Designing a minibinder against a Roadblock/LAMTOR2 domain protein

The target is a Roadblock/LAMTOR2 domain-containing protein from a Euryarchaeota archaeon: MASLVDGDVVGASPNLDGLLGAFLGEVPDATGVLVTGESGNPIASKLAAERIQLIAASAMATLAAWAGEVVAANLRLSGMWGVTIEGPTWKVIVAPTPSHAAVVLVTLEKPSDAPRVQRALPGLLRAVDRSLGGRKTQ

The starting binder has 82 residues: MFYLHIKLEDESSAGSFYSIAAEVFKHLLPGSPDMSPEQREELKEAFDEFIRSIKKSGEYNRPPMRRLKRLIRAQLRAARRR

This is the structural model for those sequences.
């Protein structure tokens, strides 16, 4: 019954911008956040980057999520939530929303409490789905 | 519940999402145990085309991304059938 109050169509930017800002405020270890559509298009972000870098980040997030699912399926692993990519001074966490309508990318600088960010991320993923009107069962 | 973890050692790629995407793609898909050499090459060509299109235009190009998505989803379906 509760899912019937979820919107089918979302005017995403104002509500989604608020959700991203709230997330960054609650999880100071996260330095940026980006929401990308299932086709790799940027939807919303709180990430200090030039436009061309946002496009690349959105595409990268989508590809990483899909590739991660292929790897997990090939290894017969279950329970994967996403992919963490670690560089020398930074980390990026990528996770699809439950509906797979979107993928969320979170940036962190080292040192950081990545487990704390990972624990907070599921709440954001669900909120993003609701904001975008995630697939409604009818 | 877990995250797949990929560690990149190359500092020269740290500041560019293009370089990060390239490294993620190189590490994740060619290592799949059931991907044929032909399938691997096709995915690499699709990824290279996508990267070239972004670098050339500075804009999001749906056709190369759509092709890449299609190829990756086919791999996912094949993996799930096993």
């Amino acid at each position: 019954m509760a899912s019937l109050v979820d919107g089918d169509v979302v005017g995403a930017s104002p509500n989604l911008d608020g959700l991203l800002g709230a997330f960054l405020g609650e999880v100071p270890d996260a330095t940026g956040v980006l929401v990308t559509g299932e086709s790799g298009n940027p939807i919303a972000s709180k990430l200090a980057a030039e436009r061309i870098q946002l496009i690349a980040a959105s595409a990268m997030a989508t590809l990483a999520a899909w590739a991660g699912e292929v790897v997990a399926a090939n290894l017969r692993l279950s329970g994967m939530w996403g992919v963490t990519i670690e560089g020398p001074t930074w980390k990026v966490i990528v996770a699809p929303t439950p509906s797979h309508a979107a993928v969320v990318l979170v940036t962190l600088e080292k040192p950081s409490d990545a487990p704390r960010v990972q624990r907070a991320l599921p709440g954001l993923l669900r909120a993003v789905d609701r904001s975008l009107g995630g697939r409604k069962t009818q | 519940m877990f995250y797949l973890h990929i560690k990149l050692e190359d500092e020269s790629s740290a500041g560019s999402f293009y370089s990060i995407a390239a490294e993620v793609f190189k590490h994740l898909l060619p290592g799949s145990p059931d991907m044929s050499p032909e399938q691997r090459e096709e995915l690499k060509e699709a990824f290279d085309e996508f990267i070239r299109s972004i670098k050339k235009s500075g804009e999001y190009n749906r056709p190369p991304m759509r092709r890449l998505k299609r190829l990756i989803r086919a791999q996912l379906r094949a993996a799930r059938r096993r």

The site has two adjoining parts. The target's strand from Gly82 to Glu86 pairs with the binder's strand through backbone hydrogen bonds, while a largely nonpolar helical surface, including target Met60, Leu63, Trp66 and Val70, meets the binder's three helices. Nothing here is measured in a laboratory: structures and outcomes alike are computed. Each round makes substitutions in the running best, initially the starting binder.

1. What follows from changing glutamate 11 to aspartate and leucine 68 to asparagine? The variant is a far poorer predicted binder and is dropped. Binder Glu11 originally touches target Pro88, and binder Leu68 rests against target Leu63. The variant cannot be placed reliably on the target. A polar amide plausibly suits Leu63 badly, but neither substitution is tested alone.

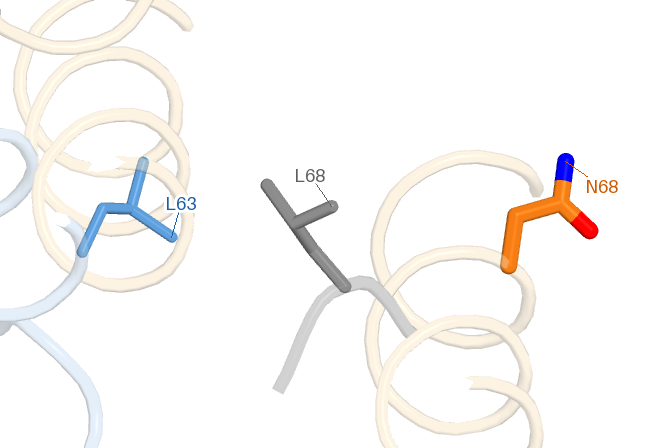
Leucine 68 to asparagine, overlaid on the earlier pose beside target Leu63, with the old side chain gray, the new orange and target residues blue. Throughout, dashed lines are the polar contacts of just the one model drawn; the discussion ignores those that don't recur across predictions.

2. How does phenylalanine 2 to glutamate fare? Predicted binding is about the same, so the running best stands. The ring touches target Leu77, Gly79 and Met80; glutamate keeps Leu77, and its backbone hydrogen bonds move from target Gly79 and Trp81 to Met80 and Gly82. Backbone pairing may matter more here than the side chain.

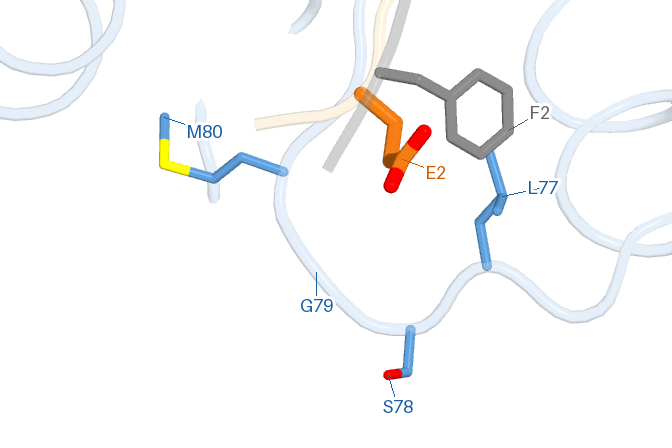
Phenylalanine 2 to glutamate, with target Leu77, Gly79 and Met80.

3. What about leucine 4 to phenylalanine with leucine 76 to isoleucine? This is a comparable predicted binder and is not kept. Binder Phe4 retains target Val71 and Val83 and adds Gly68, Ala72, Leu77 and Trp81, while binder Phe2 loses contacts. Binder Ile76 meets target Glu69 and Val70 as leucine does. Extra contacts need not bring a net gain.

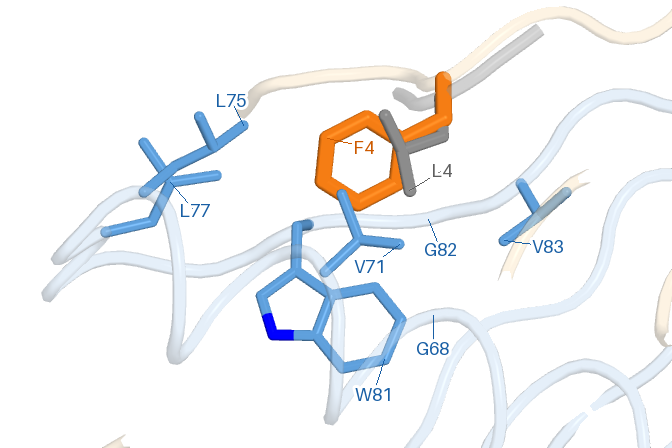
Leucine 4 to phenylalanine, with target Gly68, Val71, Trp81 and Val83.

4. What does methionine 65 to phenylalanine do? The prediction hardly moves, and methionine stays. From the binder's third helix, the ring keeps target Ser39, Thr62 and Leu63 and also reaches Gly40 and Ala59. In this design, either nonpolar side chain appears to fit.

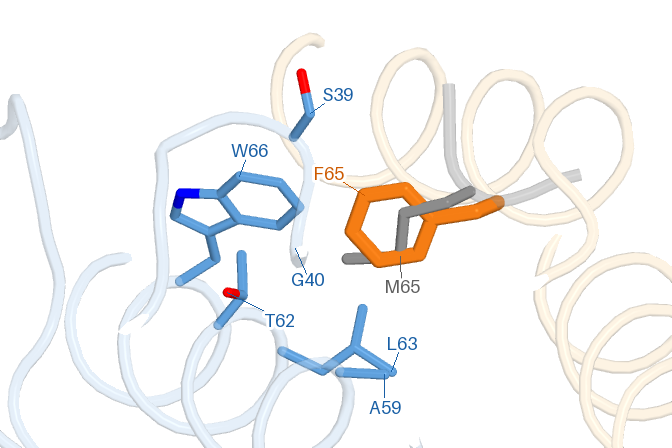
Methionine 65 to phenylalanine, with target Ser39, Ala59, Thr62 and Leu63.

5. How does the design respond to lysine 69 to isoleucine? It is neither a better nor a poorer predicted binder, so lysine remains. Lysine lies against target Trp66, whereas the shorter, branched isoleucine meets target Ser39 and Thr62. The exchange seems roughly even.

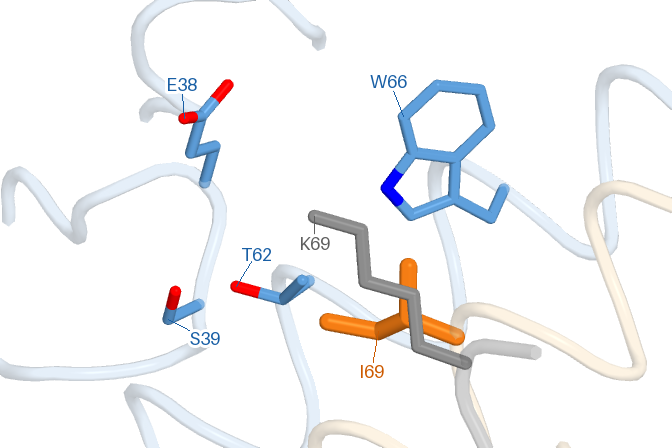
Lysine 69 to isoleucine, with target Ser39, Thr62 and Trp66.

6. What comes of tyrosine 60 to isoleucine with leucine 68 to alanine? A poorer predicted binder results, and both are discarded. Binder Tyr60, in a loop, hydrogen-bonds to the backbone of target Ser39 and touches Gly40 and Asn41. Isoleucine lacks the hydroxyl, and alanine offers target Leu63 less surface. Either loss could matter, but the variant's placement is too uncertain to tell.

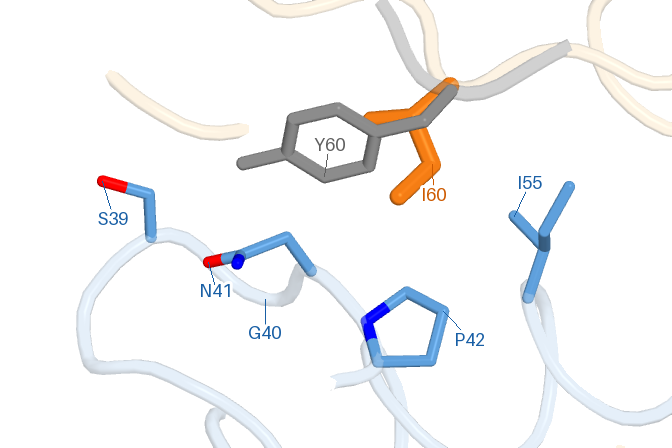
Tyrosine 60 to isoleucine, with target Ser39, Gly40 and Asn41.

7. What happens with phenylalanine 2 to arginine and glutamate 11 to proline? Predicted binding stays level, and neither is adopted. Binder Arg2 behaves like the earlier glutamate, touching target Leu77 and pairing with the backbone of Met80 and Gly82. Binder Pro11 only grazes target Pro88. Position 2 apparently tolerates either charge.

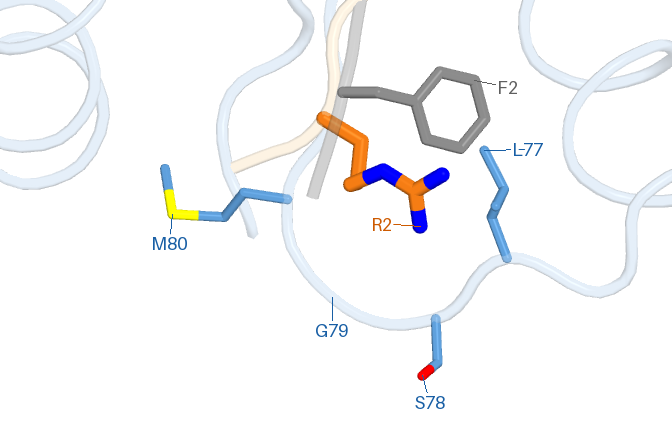
Phenylalanine 2 to arginine, with target Leu77, Gly79 and Met80.

8. How do leucine 4 to tryptophan and phenylalanine 17 to leucine fare? They make a poorer predicted binder and are set aside. Binder Trp4 gains contacts, including a hydrogen bond to the backbone of target Gly68. In the first helix, however, binder Leu17 touches only target Gln53 and Ala57, giving up Leu47, Ala56 and Met60. Losing that ring is a plausible cause, though tryptophan's bulk may contribute.

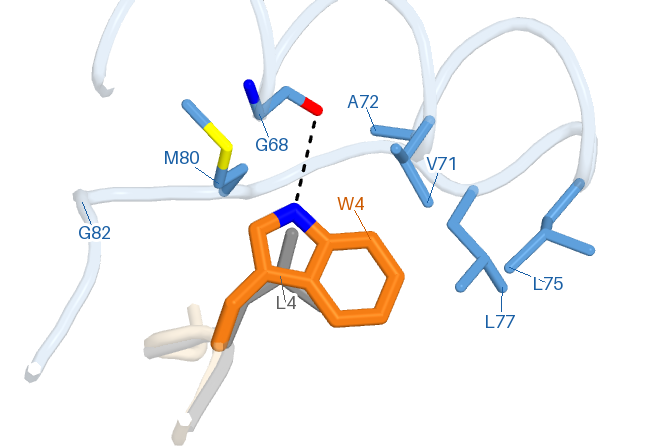
Leucine 4 to tryptophan, with target Gly68, Val71, Leu75 and Met80.

9. What is the effect of lysine 69 to methionine? The variant is a similar predicted binder, leaving the running best unchanged. Methionine keeps target Trp66 and adds Ser39 and Thr62, while binder Met65 loses target Ser39. Lysine's charge seems dispensable in this design.

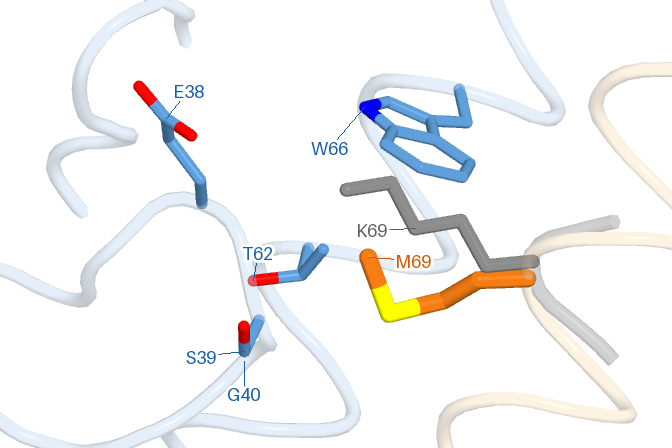
Lysine 69 to methionine, with target Ser39, Thr62 and Trp66.

10. What about isoleucine 20 to glutamine with leucine 68 to tyrosine? This is a much poorer predicted binder and is rejected. Binder Ile20 ordinarily meets target Met60 and Trp90, and the variant has no dependable placement. Glutamine may be too polar for that patch, or tyrosine too large beside target Leu63. Each replacement of binder Leu68 has accompanied a loss, though always alongside another substitution.

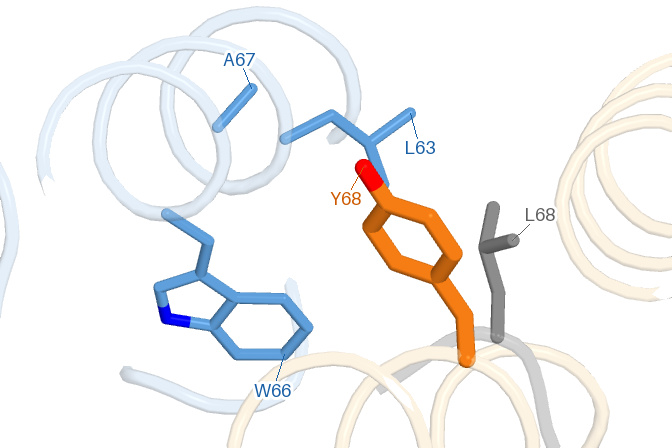
Leucine 68 to tyrosine, with target Leu63, Trp66 and Ala67.

11. What follows from methionine 1 to proline and serine 16 to asparagine? The pair gives a better predicted binder, which becomes the running best. As before, position 1 touches target Trp81 and position 16 only brushes target Gln53. Elsewhere, binder Met65 gains target Ala59, and binder Ala79 gains a backbone hydrogen bond to target Arg76. The substituted residues' own contacts do not explain the improvement.

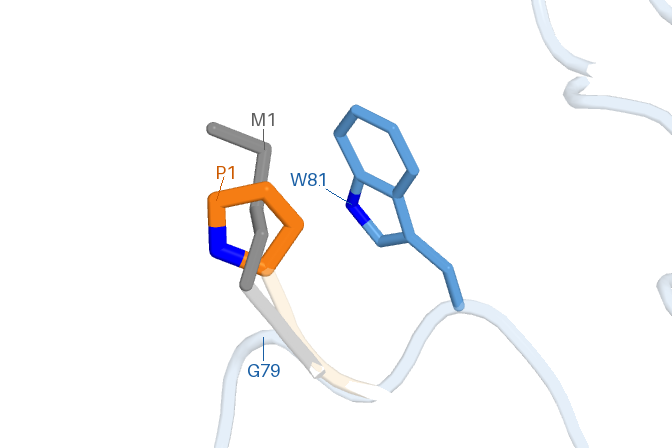
Methionine 1 to proline, with target Gly79 and Trp81.

12. How does phenylalanine 2 to glutamate fare alongside serine 12 to isoleucine? The design is a better predicted binder, and both carry forward. Binder Ser12 has no stable target contact, but Ile12 lies against target Trp90 and makes a backbone hydrogen bond to it. Binder Glu2 retains target Leu77 and backbone pairing with Trp81. Since glutamate alone is neutral in round 2, the new nonpolar loop contact is the likelier cause, although the background differs.

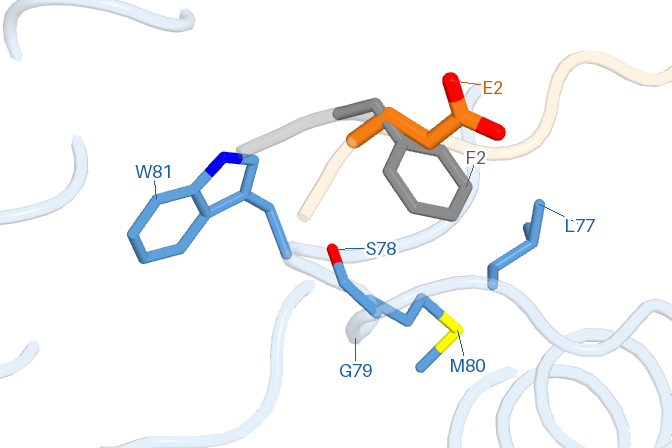
Phenylalanine 2 to glutamate, with target Leu77, Met80 and Trp81.

13. What do serine 32 to methionine and isoleucine 54 to leucine do? A better predicted binder emerges and takes over as the running best. Binder Met32 settles against target Val70, which serine scarcely reaches. In the second helix, binder Leu54 keeps target Ile55 and adds Ile52 and Ala56. Both cover more nonpolar surface, so either could be responsible.

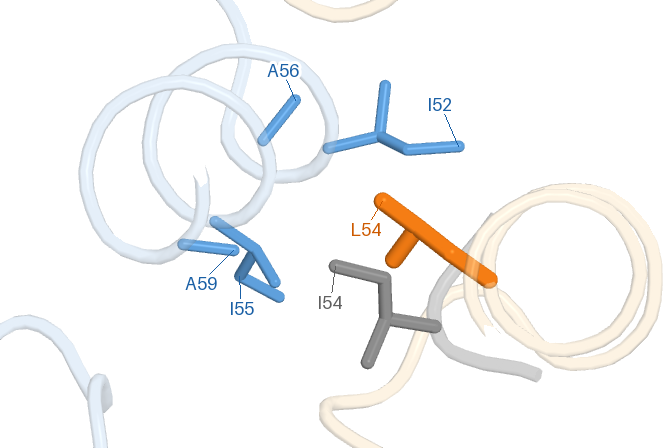
Isoleucine 54 to leucine, with target Ile52, Ile55 and Ala56.

14. What comes of proline 1 to tyrosine with alanine 79 to arginine? The result is a far poorer predicted binder, and neither is kept. Binder Pro1 touches target Met80 and Pro122, while binder Ala79 skims target Val70, Ala73, Asn74 and Arg76. Arginine might crowd that surface or repel Arg76, but the variant's position is uncertain and tyrosine could equally be responsible.

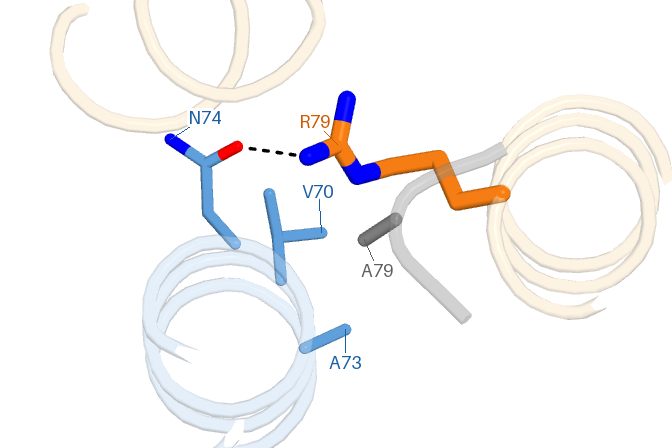
Alanine 79 to arginine, with target Val70, Ala73 and Asn74.

15. What is the effect of tyrosine 3 to tryptophan? It yields a better predicted binder and joins the running best. This strand residue keeps target Gly82, Ile93 and Gln118, loses its hydrogen bond to the Gln118 backbone, and adds Trp81, Val83 and Ala95. The gain belongs to this substitution alone, probably because the larger ring covers more of the target's nonpolar sheet.

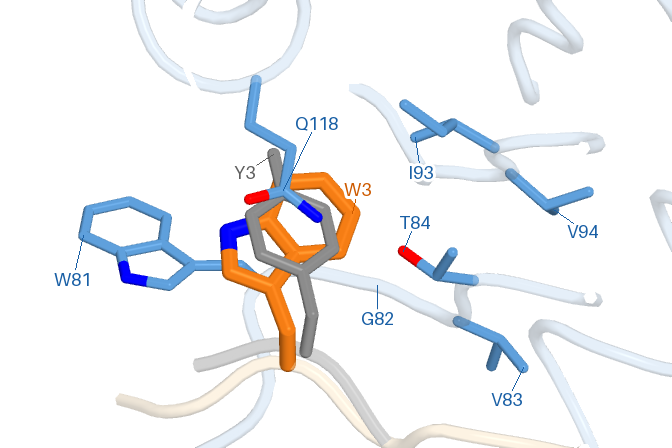
Tyrosine 3 to tryptophan, with target Trp81, Val83, Ile93 and Gln118.

16. How do lysine 7 to proline and lysine 69 to arginine fare? Together they make a much poorer predicted binder and are dropped. Binder Lys7 touches target Glu86 and binder Lys69 touches target Trp66; their replacements cannot be located reliably. Proline restricts the backbone and could distort the pairing strand, though arginine may also contribute.

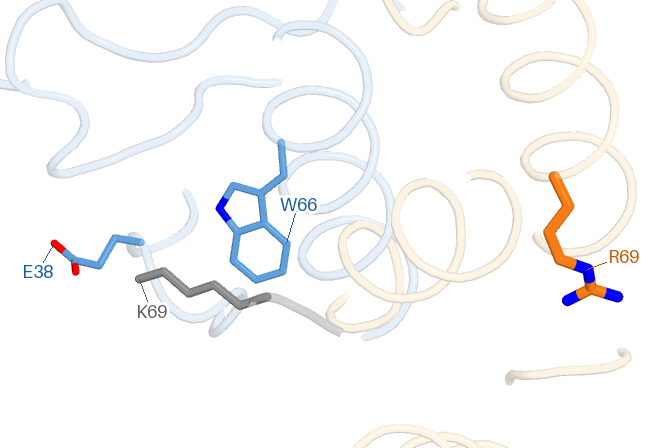
Lysine 69 to arginine, overlaid on the earlier pose beside target Glu38 and Trp66.

17. What happens when methionine 65 to phenylalanine accompanies lysine 69 to arginine? This too is a far poorer predicted binder, so the running best holds. Binder Met65 now contacts target Ala59, Leu63 and Trp66, sharing the last with binder Lys69. Larger side chains might crowd that spot, but no trustworthy model of the complex shows it.

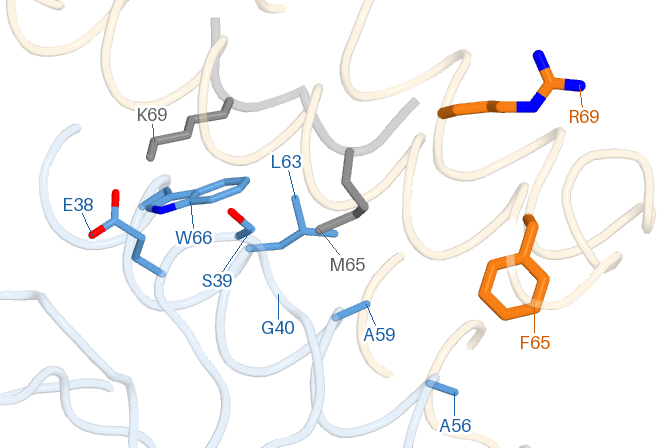
Methionine 65 to phenylalanine and lysine 69 to arginine, overlaid on the earlier pose beside target Ala59, Leu63 and Trp66.

18. What about lysine 7 to alanine with lysine 69 to threonine? The variant is a poorer predicted binder and is discarded. Binder Ala7 hardly reaches target Glu86, and binder Thr69 loses target Trp66. Binder Ile12 also loses its hydrogen bond to target Trp90. The replacements may be too short, though their effects cannot be separated.

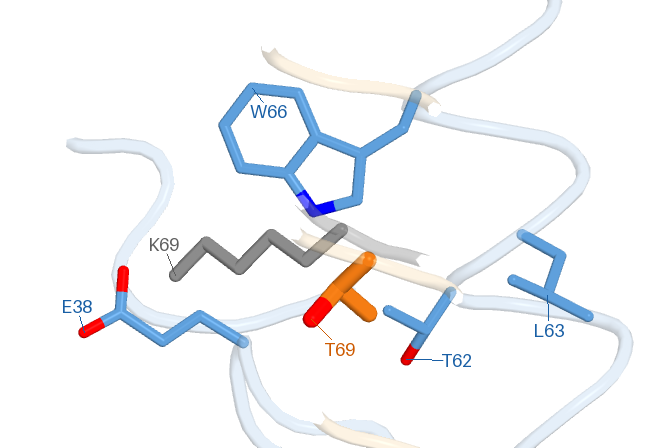
Lysine 69 to threonine, with target Glu38, Thr62, Leu63 and Trp66.

19. How does methionine 65 to phenylalanine fare alone in the running best? It produces a far poorer predicted binder, and methionine stays. The ring keeps target Trp66 and gains Ser39 but loses Ala59 and Leu63. Binder Leu54 loses target Ile52, and binder Glu59 loses its salt bridge to target Arg51. The same substitution is neutral in round 4, suggesting that the intervening changes leave less room for a rigid ring. It could also account for round 17 without arginine.

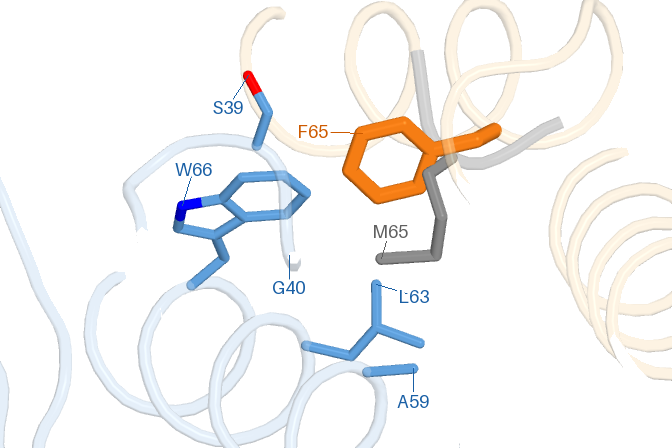
Methionine 65 to phenylalanine, with target Ser39, Ala59, Leu63 and Trp66.

The overall best, a far better predicted binder than the start, combines the substitutions of rounds 11, 12, 13 and 15: PEWLHIKLEDEISAGNFYSIAAEVFKHLLPGMPDMSPEQREELKEAFDEFIRSLKKSGEYNRPPMRRLKRLIRAQLRAARRR

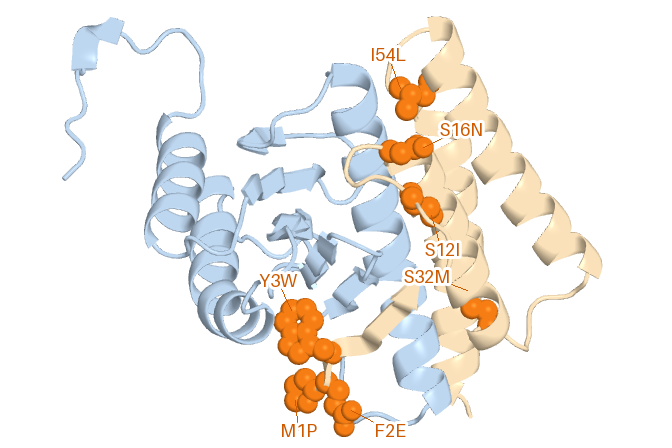
The final complex, with the target pale blue, the binder pale orange and side chains that differ from the start as orange spheres.

The predictions favor a binder strand paired with target Gly82 to Glu86, carrying tryptophan at position 3 and a nonpolar residue such as leucine at 4. Position 2 tolerates either charge. They also favor nonpolar coverage by binder Ile12 at target Trp90, binder Met32 at target Val70, and binder Leu54 at target Ile52 and Ile55, although none is tested alone.

On the target's helical face, the predictions support keeping binder Phe17, Ile20, Tyr60 and Leu68, with flexible methionine at 65 and lysine at 69, where isoleucine and methionine also serve in the starting design. They argue against phenylalanine at 65 in the final design. More tentatively, since the evidence comes from paired substitutions, they disfavor proline within the strand, polar residues at 20 or 68, a much smaller or larger residue at 68, and tyrosine at 1 with arginine at 79.